Substitutions in a nanobody directed at a PABC domain

The surface covered by this nanobody was a largely helical patch of a PABC domain-containing protein from flowering plants (Mesangiospermae). It presented several glutamates, a tyrosine, an arginine and a group of residues with small side chains.

The target sequence was: MDNNNMPLPIGALASNLANTSPEQQRTMLGENLYPLVEKLEVESAAKVTGILLEMDQTEVLHLLASPEALEAKVAEAIDVLRSVAVGGAAEQLASLNLS

The starting nanobody sequence was: QGQLVESGGGLVQPGGSLRLSCADAGSTDGPLIMGWYRQAPGKERELVARITNQGTTNYADFVKGRFTISRDNAKSTLYLQMNSLKPEDTAMYYCAKLQRIAPGVLEMYWGQGTRVTVSA

The predicted pose of the binder on its target:
Amino acid sequence: MDNNNMPLPIGALASNLANTSPEQQRTMLGENLYPLVEKLEVESAAKVTGILLEMDQTEVLHLLASPEALEAKVAEAIDVLRSVAVGGAAEQLASLNLS
Amino acid sequence: QGQLVESGGGLVQPGGSLRLSCADAGSTDGPLIMGWYRQAPGKERELVARITNQGTTNYADFVKGRFTISRDNAKSTLYLQMNSLKPEDTAMYYCAKLQRIAPGVLEMYWGQGTRVTVSA
């Protein structure tokens, strides 16, 4: 069933996640996150989204609900991508999201 | 390895319609998102429409209800129905899919494009 063409409210997304597998949860979070990241960073949207999806689910949901938090985290991910030529980007970004 | 092959482009008069198709050959895994992008000469590539694995659609503002994205899972094919075409819609239209290939790794795969020309 198609949902509307607008981003889901965060509460509706959280409810939908409750009965899904971890892989499906990641897919659902990624489906919602990617469009928002693309608006901020067209060139690296796929890479940034992949990195952000490795964070804790609660933090990802926070990013989906807060444009300011998302913008800040995307900027951090881009900085990590530039420095990661010799290391893993997802691992470095996860350390930044230790709260 | 899923390859994307677009078809359905062509020359059409203003006000006309076209239906673009994108076959996802060689892959049965569901992508997170599939979409259509376009690039006119001298301009940057821009989103036209996307559809998620759950069926949620998003359209660029310039579409204004004229285009409809859909998919046929049985045929692994993505469609873009384009109505009320304008000269400004002239561009190469690309099919794309966002796939998770490993933990923390998403990749965007692109088709070769199909040309749409809207001219009197």

All structures and binding effects described here were computed, and only experiments could confirm them. Residues are numbered sequentially along each chain, not by an antibody scheme.

In the starting model, the binder's first complementarity-determining region (CDR1) lay against target Thr27, Gly30, Glu31 and Tyr34. CDR2 reached target Thr27, Glu31, Pro35 and Glu38, and the binder's framework residue Tyr37 also hydrogen-bonded to Glu38. CDR3 covered target Arg26, Tyr34 and part of the stretch from Ala46 to Glu54. Each candidate carried one substitution in the binder and was compared with the baseline from which it was made, meaning the best design up to that point.

The first candidate, Leu106Asn, replaced a CDR3 leucine that rested against target Ala46, Thr49 and Gly50. Predicted affinity decreased sharply, and the binder could no longer be placed reliably on the target. These small residues probably form a shallow seat for a nonpolar side chain, where an amide would shed water without finding good hydrogen-bond partners.

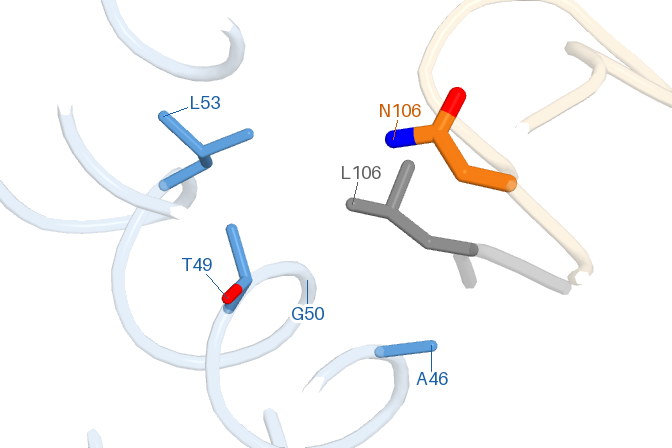
Leu106Asn is overlaid on the earlier pose beside target Ala46, Thr49, Gly50 and Leu53, with the old side chain gray, the new one orange and target residues blue. Here and below, any dashes link polar atoms that lie close in one sampled model; the text goes by what most predictions agree on, which may be fewer bonds.

Gly104Asn added a side chain to a CDR3 residue whose backbone hydrogen-bonded to target Glu54. The substitution was predicted to be harmless but offered no gain, so glycine stayed. Asparagine lay against Glu54 without the backbone bond, and one contact may have roughly paid for the other.

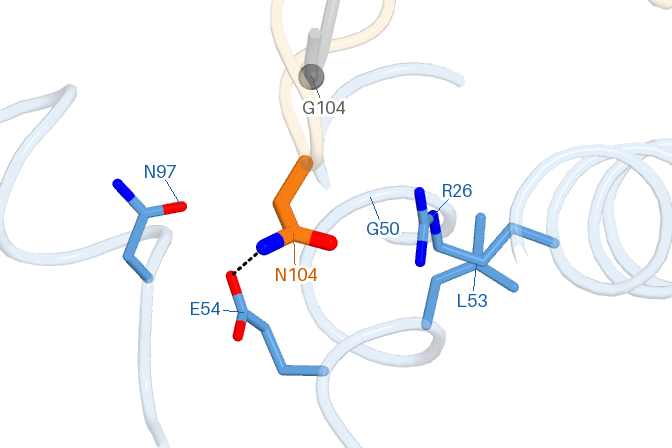
Gly104Asn is shown with nearby target residues, including Gly50, Leu53 and Glu54.

In CDR1, Ile33Tyr changed a residue that was in contact with target Glu31 and Tyr34. This was predicted to destabilize the complex severely. No dependable binding arrangement emerged, but a plausible reading is that the long aromatic side chain did not fit the space isoleucine occupied against the helix.

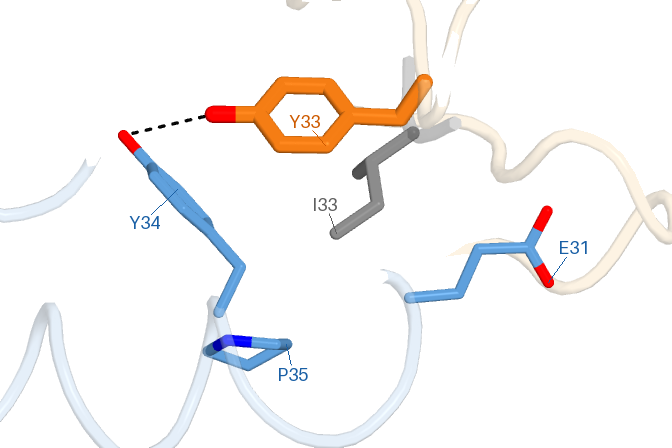
Ile33Tyr is shown beside target Glu31, Tyr34 and Pro35.

Asn58Thr altered a CDR2 position that had no persistent contact with the target. Predicted affinity was essentially unchanged, and the baseline was kept. Threonine found no lasting partner either, as would suit a position outside the working interface.

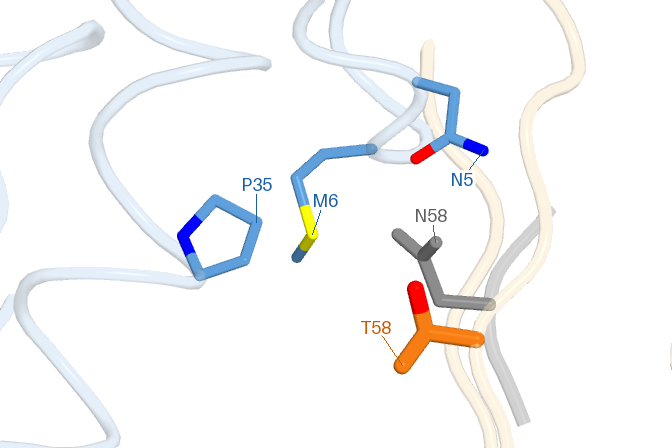
Asn58Thr is shown with target Asn5, Met6 and Pro35.

Gln54Ser shortened a CDR2 residue that made a backbone hydrogen bond to target Glu31. Predicted affinity increased, and this candidate became the baseline. Serine preserved the backbone bond and added a side-chain hydrogen bond to the same glutamate. Its hydroxyl sits close to the main chain, which probably allowed both groups to engage the carboxylate together.

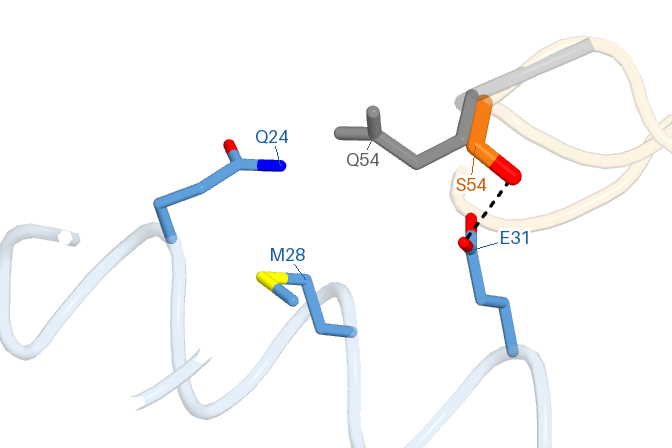
Gln54Ser is shown with target Gln24, Met28 and Glu31.

With Ser54 in place, Leu106Phe put an aromatic ring where the binder's leucine met target Ala46, Thr49 and Gly50. The change was expected to hurt badly, and the model gave no trustworthy pose. Since phenylalanine is also nonpolar, the site appeared to select for size and shape as well as hydrophobicity.

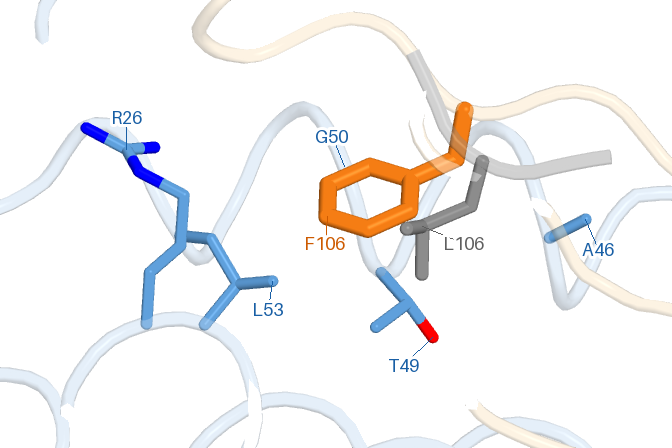
Leu106Phe is shown with target Arg26, Ala46, Thr49, Gly50 and Leu53.

Arg50Ile removed a CDR2 arginine that leaned on target Pro35 and formed a salt bridge with Glu38. It was predicted to be very harmful, leaving the binder's placement uncertain. A short, uncharged side chain cannot pair with a glutamate, so loss of the salt bridge was a likely cause.

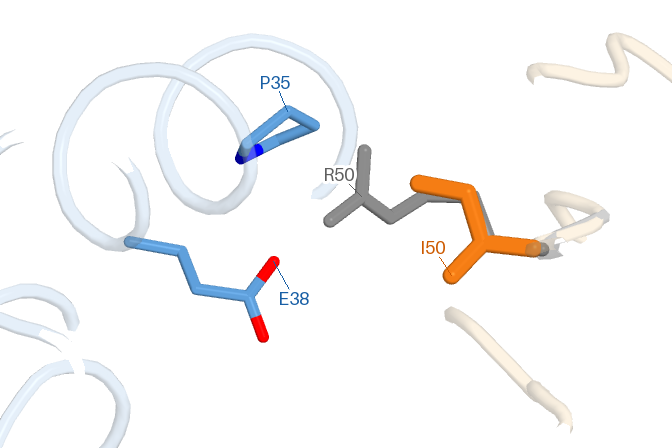
Arg50Ile is overlaid on the earlier pose beside target Pro35 and Glu38.

Arg50Lys offered a different positive side chain in place of the arginine that touched target Pro35 and Glu38. Predicted affinity decreased, though less than with isoleucine, and arginine was retained. Lysine kept the salt bridge but lost the Pro35 contact. Elsewhere, binder Tyr37 lost its hydrogen bond to Glu38, while binder Leu106 gained contact with target Leu53. Charge apparently supplied only part of arginine's contribution, with its reach and broad guanidinium group perhaps providing the rest.

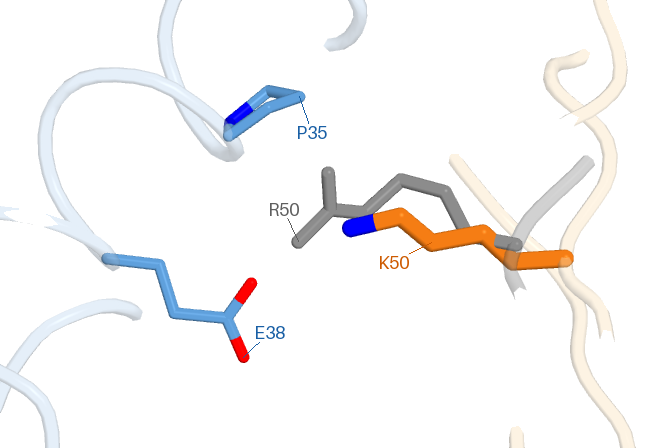
Arg50Lys is shown with target Pro35 and Glu38.

Met108Leu exchanged a CDR3 methionine lying against target Tyr34 for a branched residue. The substitution was predicted to destabilize the complex. Leucine only grazed target Tyr34 and Ala46, suggesting that it lacked the reach to cover the tyrosine. Binder Tyr37 gained packing against target Glu38, but binder Arg100 lost its packing against target Arg26.

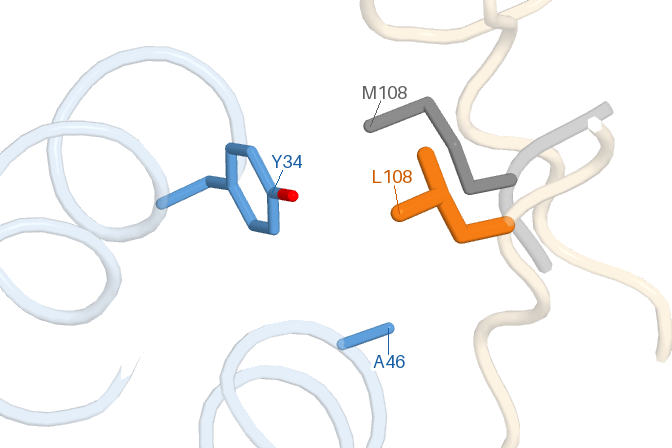
Met108Leu is shown with target Tyr34 and Ala46.

Met108Phe placed an aromatic ring where that same methionine met target Tyr34. Predicted affinity decreased, so methionine remained. Phenylalanine maintained contact with the tyrosine, but binder Tyr37 lost its hydrogen bond to target Glu38, and binder Arg50 came away from target Pro35. The ring seemed to disturb neighboring contacts without adding anything in return.

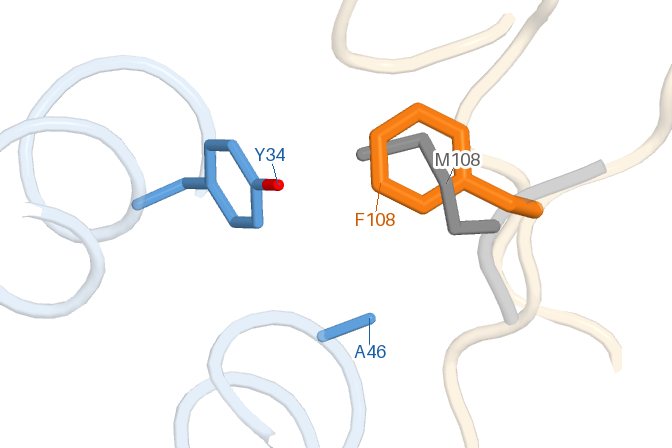
Met108Phe is shown beside target Tyr34 and Ala46.

Met108Trp replaced the methionine on target Tyr34 with a larger indole ring. This was predicted to stabilize the complex, and it was carried forward with Ser54. Tryptophan both packed against Tyr34 and hydrogen-bonded to it. The binder shifted, giving up the contacts of its Ile33 and Arg50 with target Pro35 and the bond from its Tyr37 to target Glu38. Phenylalanine had incurred similar losses, so the indole's broader face and its NH group probably made the difference.

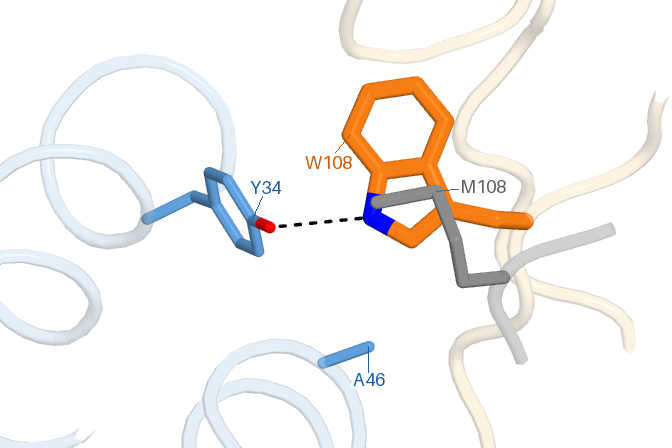
Met108Trp is shown with target Tyr34 and Ala46.

On this baseline, Gly104Pro constrained the CDR3 residue whose backbone bonded to target Glu54. The change was expected to hurt and was set aside. Proline touched Glu54, but the hydrogen bond was gone. Asparagine had lost that bond at no evident cost in an earlier background, so the penalty here may have come from proline's restriction of the loop's shape.

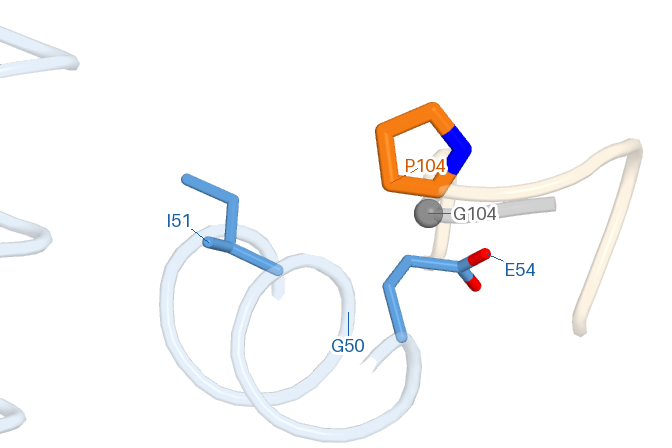
Gly104Pro is shown with target Gly50, Ile51 and Glu54.

Ile33Lys introduced a positive charge at a CDR1 position that now rested on target Tyr34 alone. A large decrease in predicted affinity followed, and the modelled complex was too uncertain to assign contacts. Although target Glu31 was nearby, this result and the earlier tyrosine substitution both suggested a need for a compact nonpolar side chain.

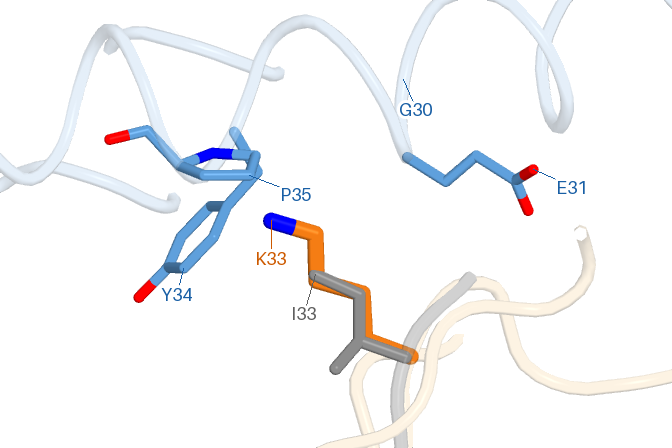
Ile33Lys is overlaid on the earlier pose beside target Gly30, Glu31, Tyr34 and Pro35.

Leu106His replaced the CDR3 leucine, which in this baseline touched target Leu53 as well as Ala46, Thr49 and Gly50. It was predicted to be strongly harmful, and no reliable pose was found. Histidine is polar like asparagine and has a flat ring like phenylalanine, so all three results pointed toward a close fit for leucine's branched aliphatic shape.

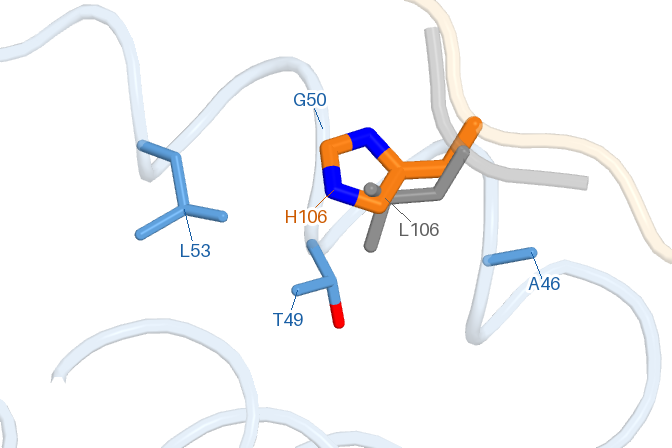
Leu106His is shown with target Ala46, Thr49, Gly50 and Leu53.

Ser54Lys put a long, positive side chain where the binder's serine held target Glu31 through both backbone and hydroxyl. The substitution was predicted to destabilize the complex greatly, and the binder's position became ill defined. Opposite charges help most when geometry lets them meet. Lysine removed the hydroxyl and may have been too long to pair with a glutamate already close to the backbone.

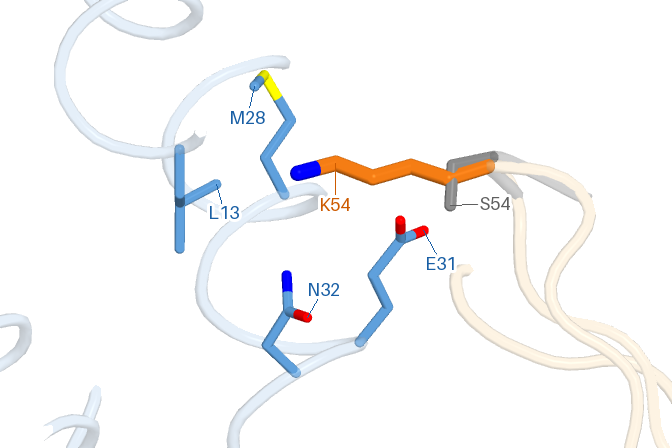
Ser54Lys is overlaid on the earlier pose beside target Leu13, Met28, Glu31 and Asn32.

Val105Asp placed a negative charge at a CDR3 position that only brushed target Gly50. It was predicted to be helpful and joined Ser54 and Trp108 in the baseline. Aspartate made no sustained contact with the target, so its contacts did not explain the gain. An effect on loop conformation or solvation was possible.

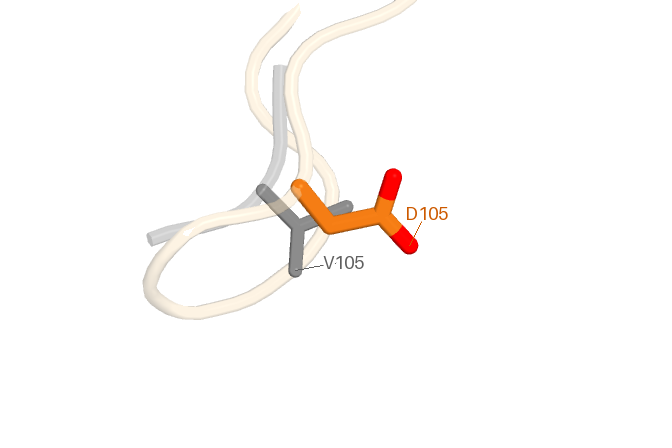
Val105Asp is shown with no target residue close enough to be drawn.

Trp108Leu exchanged the indole that packed against and hydrogen-bonded to target Tyr34 for a smaller aliphatic group. Predicted affinity decreased steeply. Leucine again made only glancing contact with target Tyr34 and Ala46, and the pose moved. Binder Ile33 regained target Pro35, and binder Tyr37 bonded to and packed against target Glu38. However, binder Asn53 left target Thr27, and binder Arg100 lost a salt bridge that it made with target Glu54 in the baseline. The recovered contacts apparently could not offset these losses and the looser hold on Tyr34.

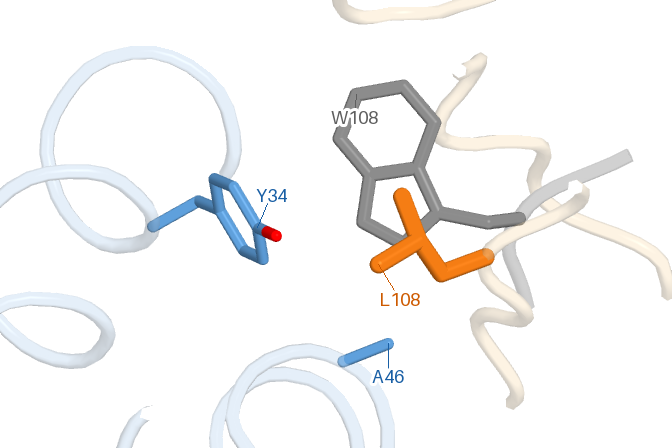
Trp108Leu is shown with target Tyr34 and Ala46.

Trp108Ile substituted a beta-branched residue for the same tryptophan on target Tyr34. This was expected to hurt severely, and tryptophan was kept. Isoleucine scarcely reached target Tyr34 and Ala46, although binder Tyr37 recovered its hydrogen bond to target Glu38. Engaging Tyr34 thus seemed to matter more than that framework bond.

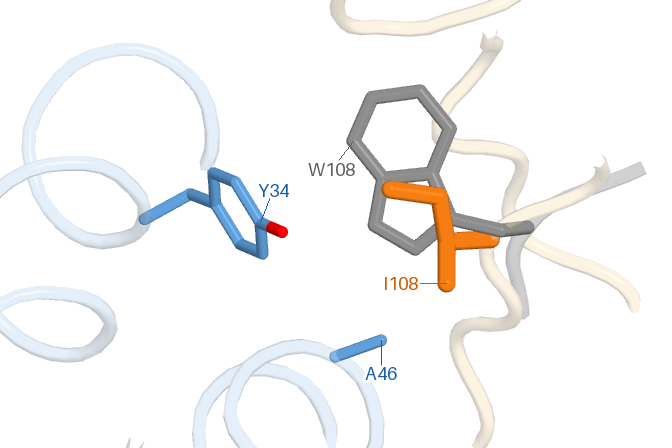
Trp108Ile is shown beside target Tyr34 and Ala46.

The best design overall was Gln54Ser + Val105Asp + Met108Trp. Its predicted affinity was far higher than that of the starting nanobody, and its interface was modelled with confidence.

Its sequence was: QGQLVESGGGLVQPGGSLRLSCADAGSTDGPLIMGWYRQAPGKERELVARITNSGTTNYADFVKGRFTISRDNAKSTLYLQMNSLKPEDTAMYYCAKLQRIAPGDLEWYWGQGTRVTVSA

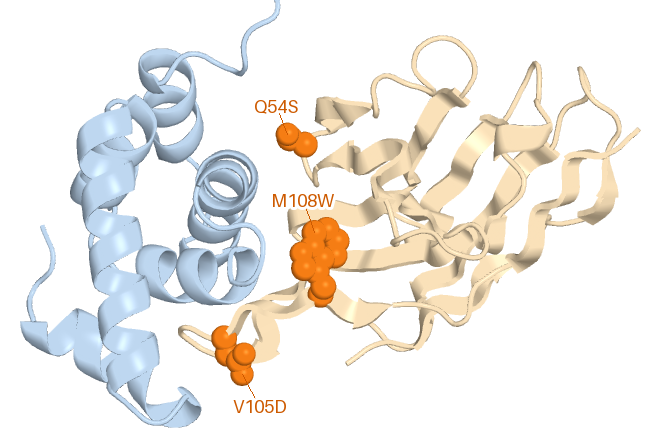
The whole final complex is shown with the target pale blue, the binder pale orange and the side chains from Gln54Ser + Val105Asp + Met108Trp as orange spheres.

Taken together, the predictions favored a binder that fitted closely around target Tyr34 and the small residues nearby. Tryptophan was preferred at binder position 108, where it offered Tyr34 both a broad face and a hydrogen bond. Isoleucine at 33 supplied compact nonpolar contact with the same tyrosine, and leucine at 106 suited the surface formed by target Ala46, Thr49 and Gly50. Binder Leu32, Thr52, Asn53, Leu98 and Arg100 also lay in the final interface, but their preferences were not tested.

At the target's glutamates, the predictions favored polar partners of suitable length: arginine at binder position 50 for Glu38, and serine at binder position 54 for Glu31. Binder position 104 accepted glycine or asparagine beside target Glu54, position 58 accepted asparagine or threonine, and aspartate was preferred to valine at 105 for reasons that remained unclear. The predictions argued against polar or aromatic residues at 106, tyrosine or lysine at 33, replacement of Arg50 even by lysine, lysine at 54, proline at 104, and smaller side chains in place of Trp108.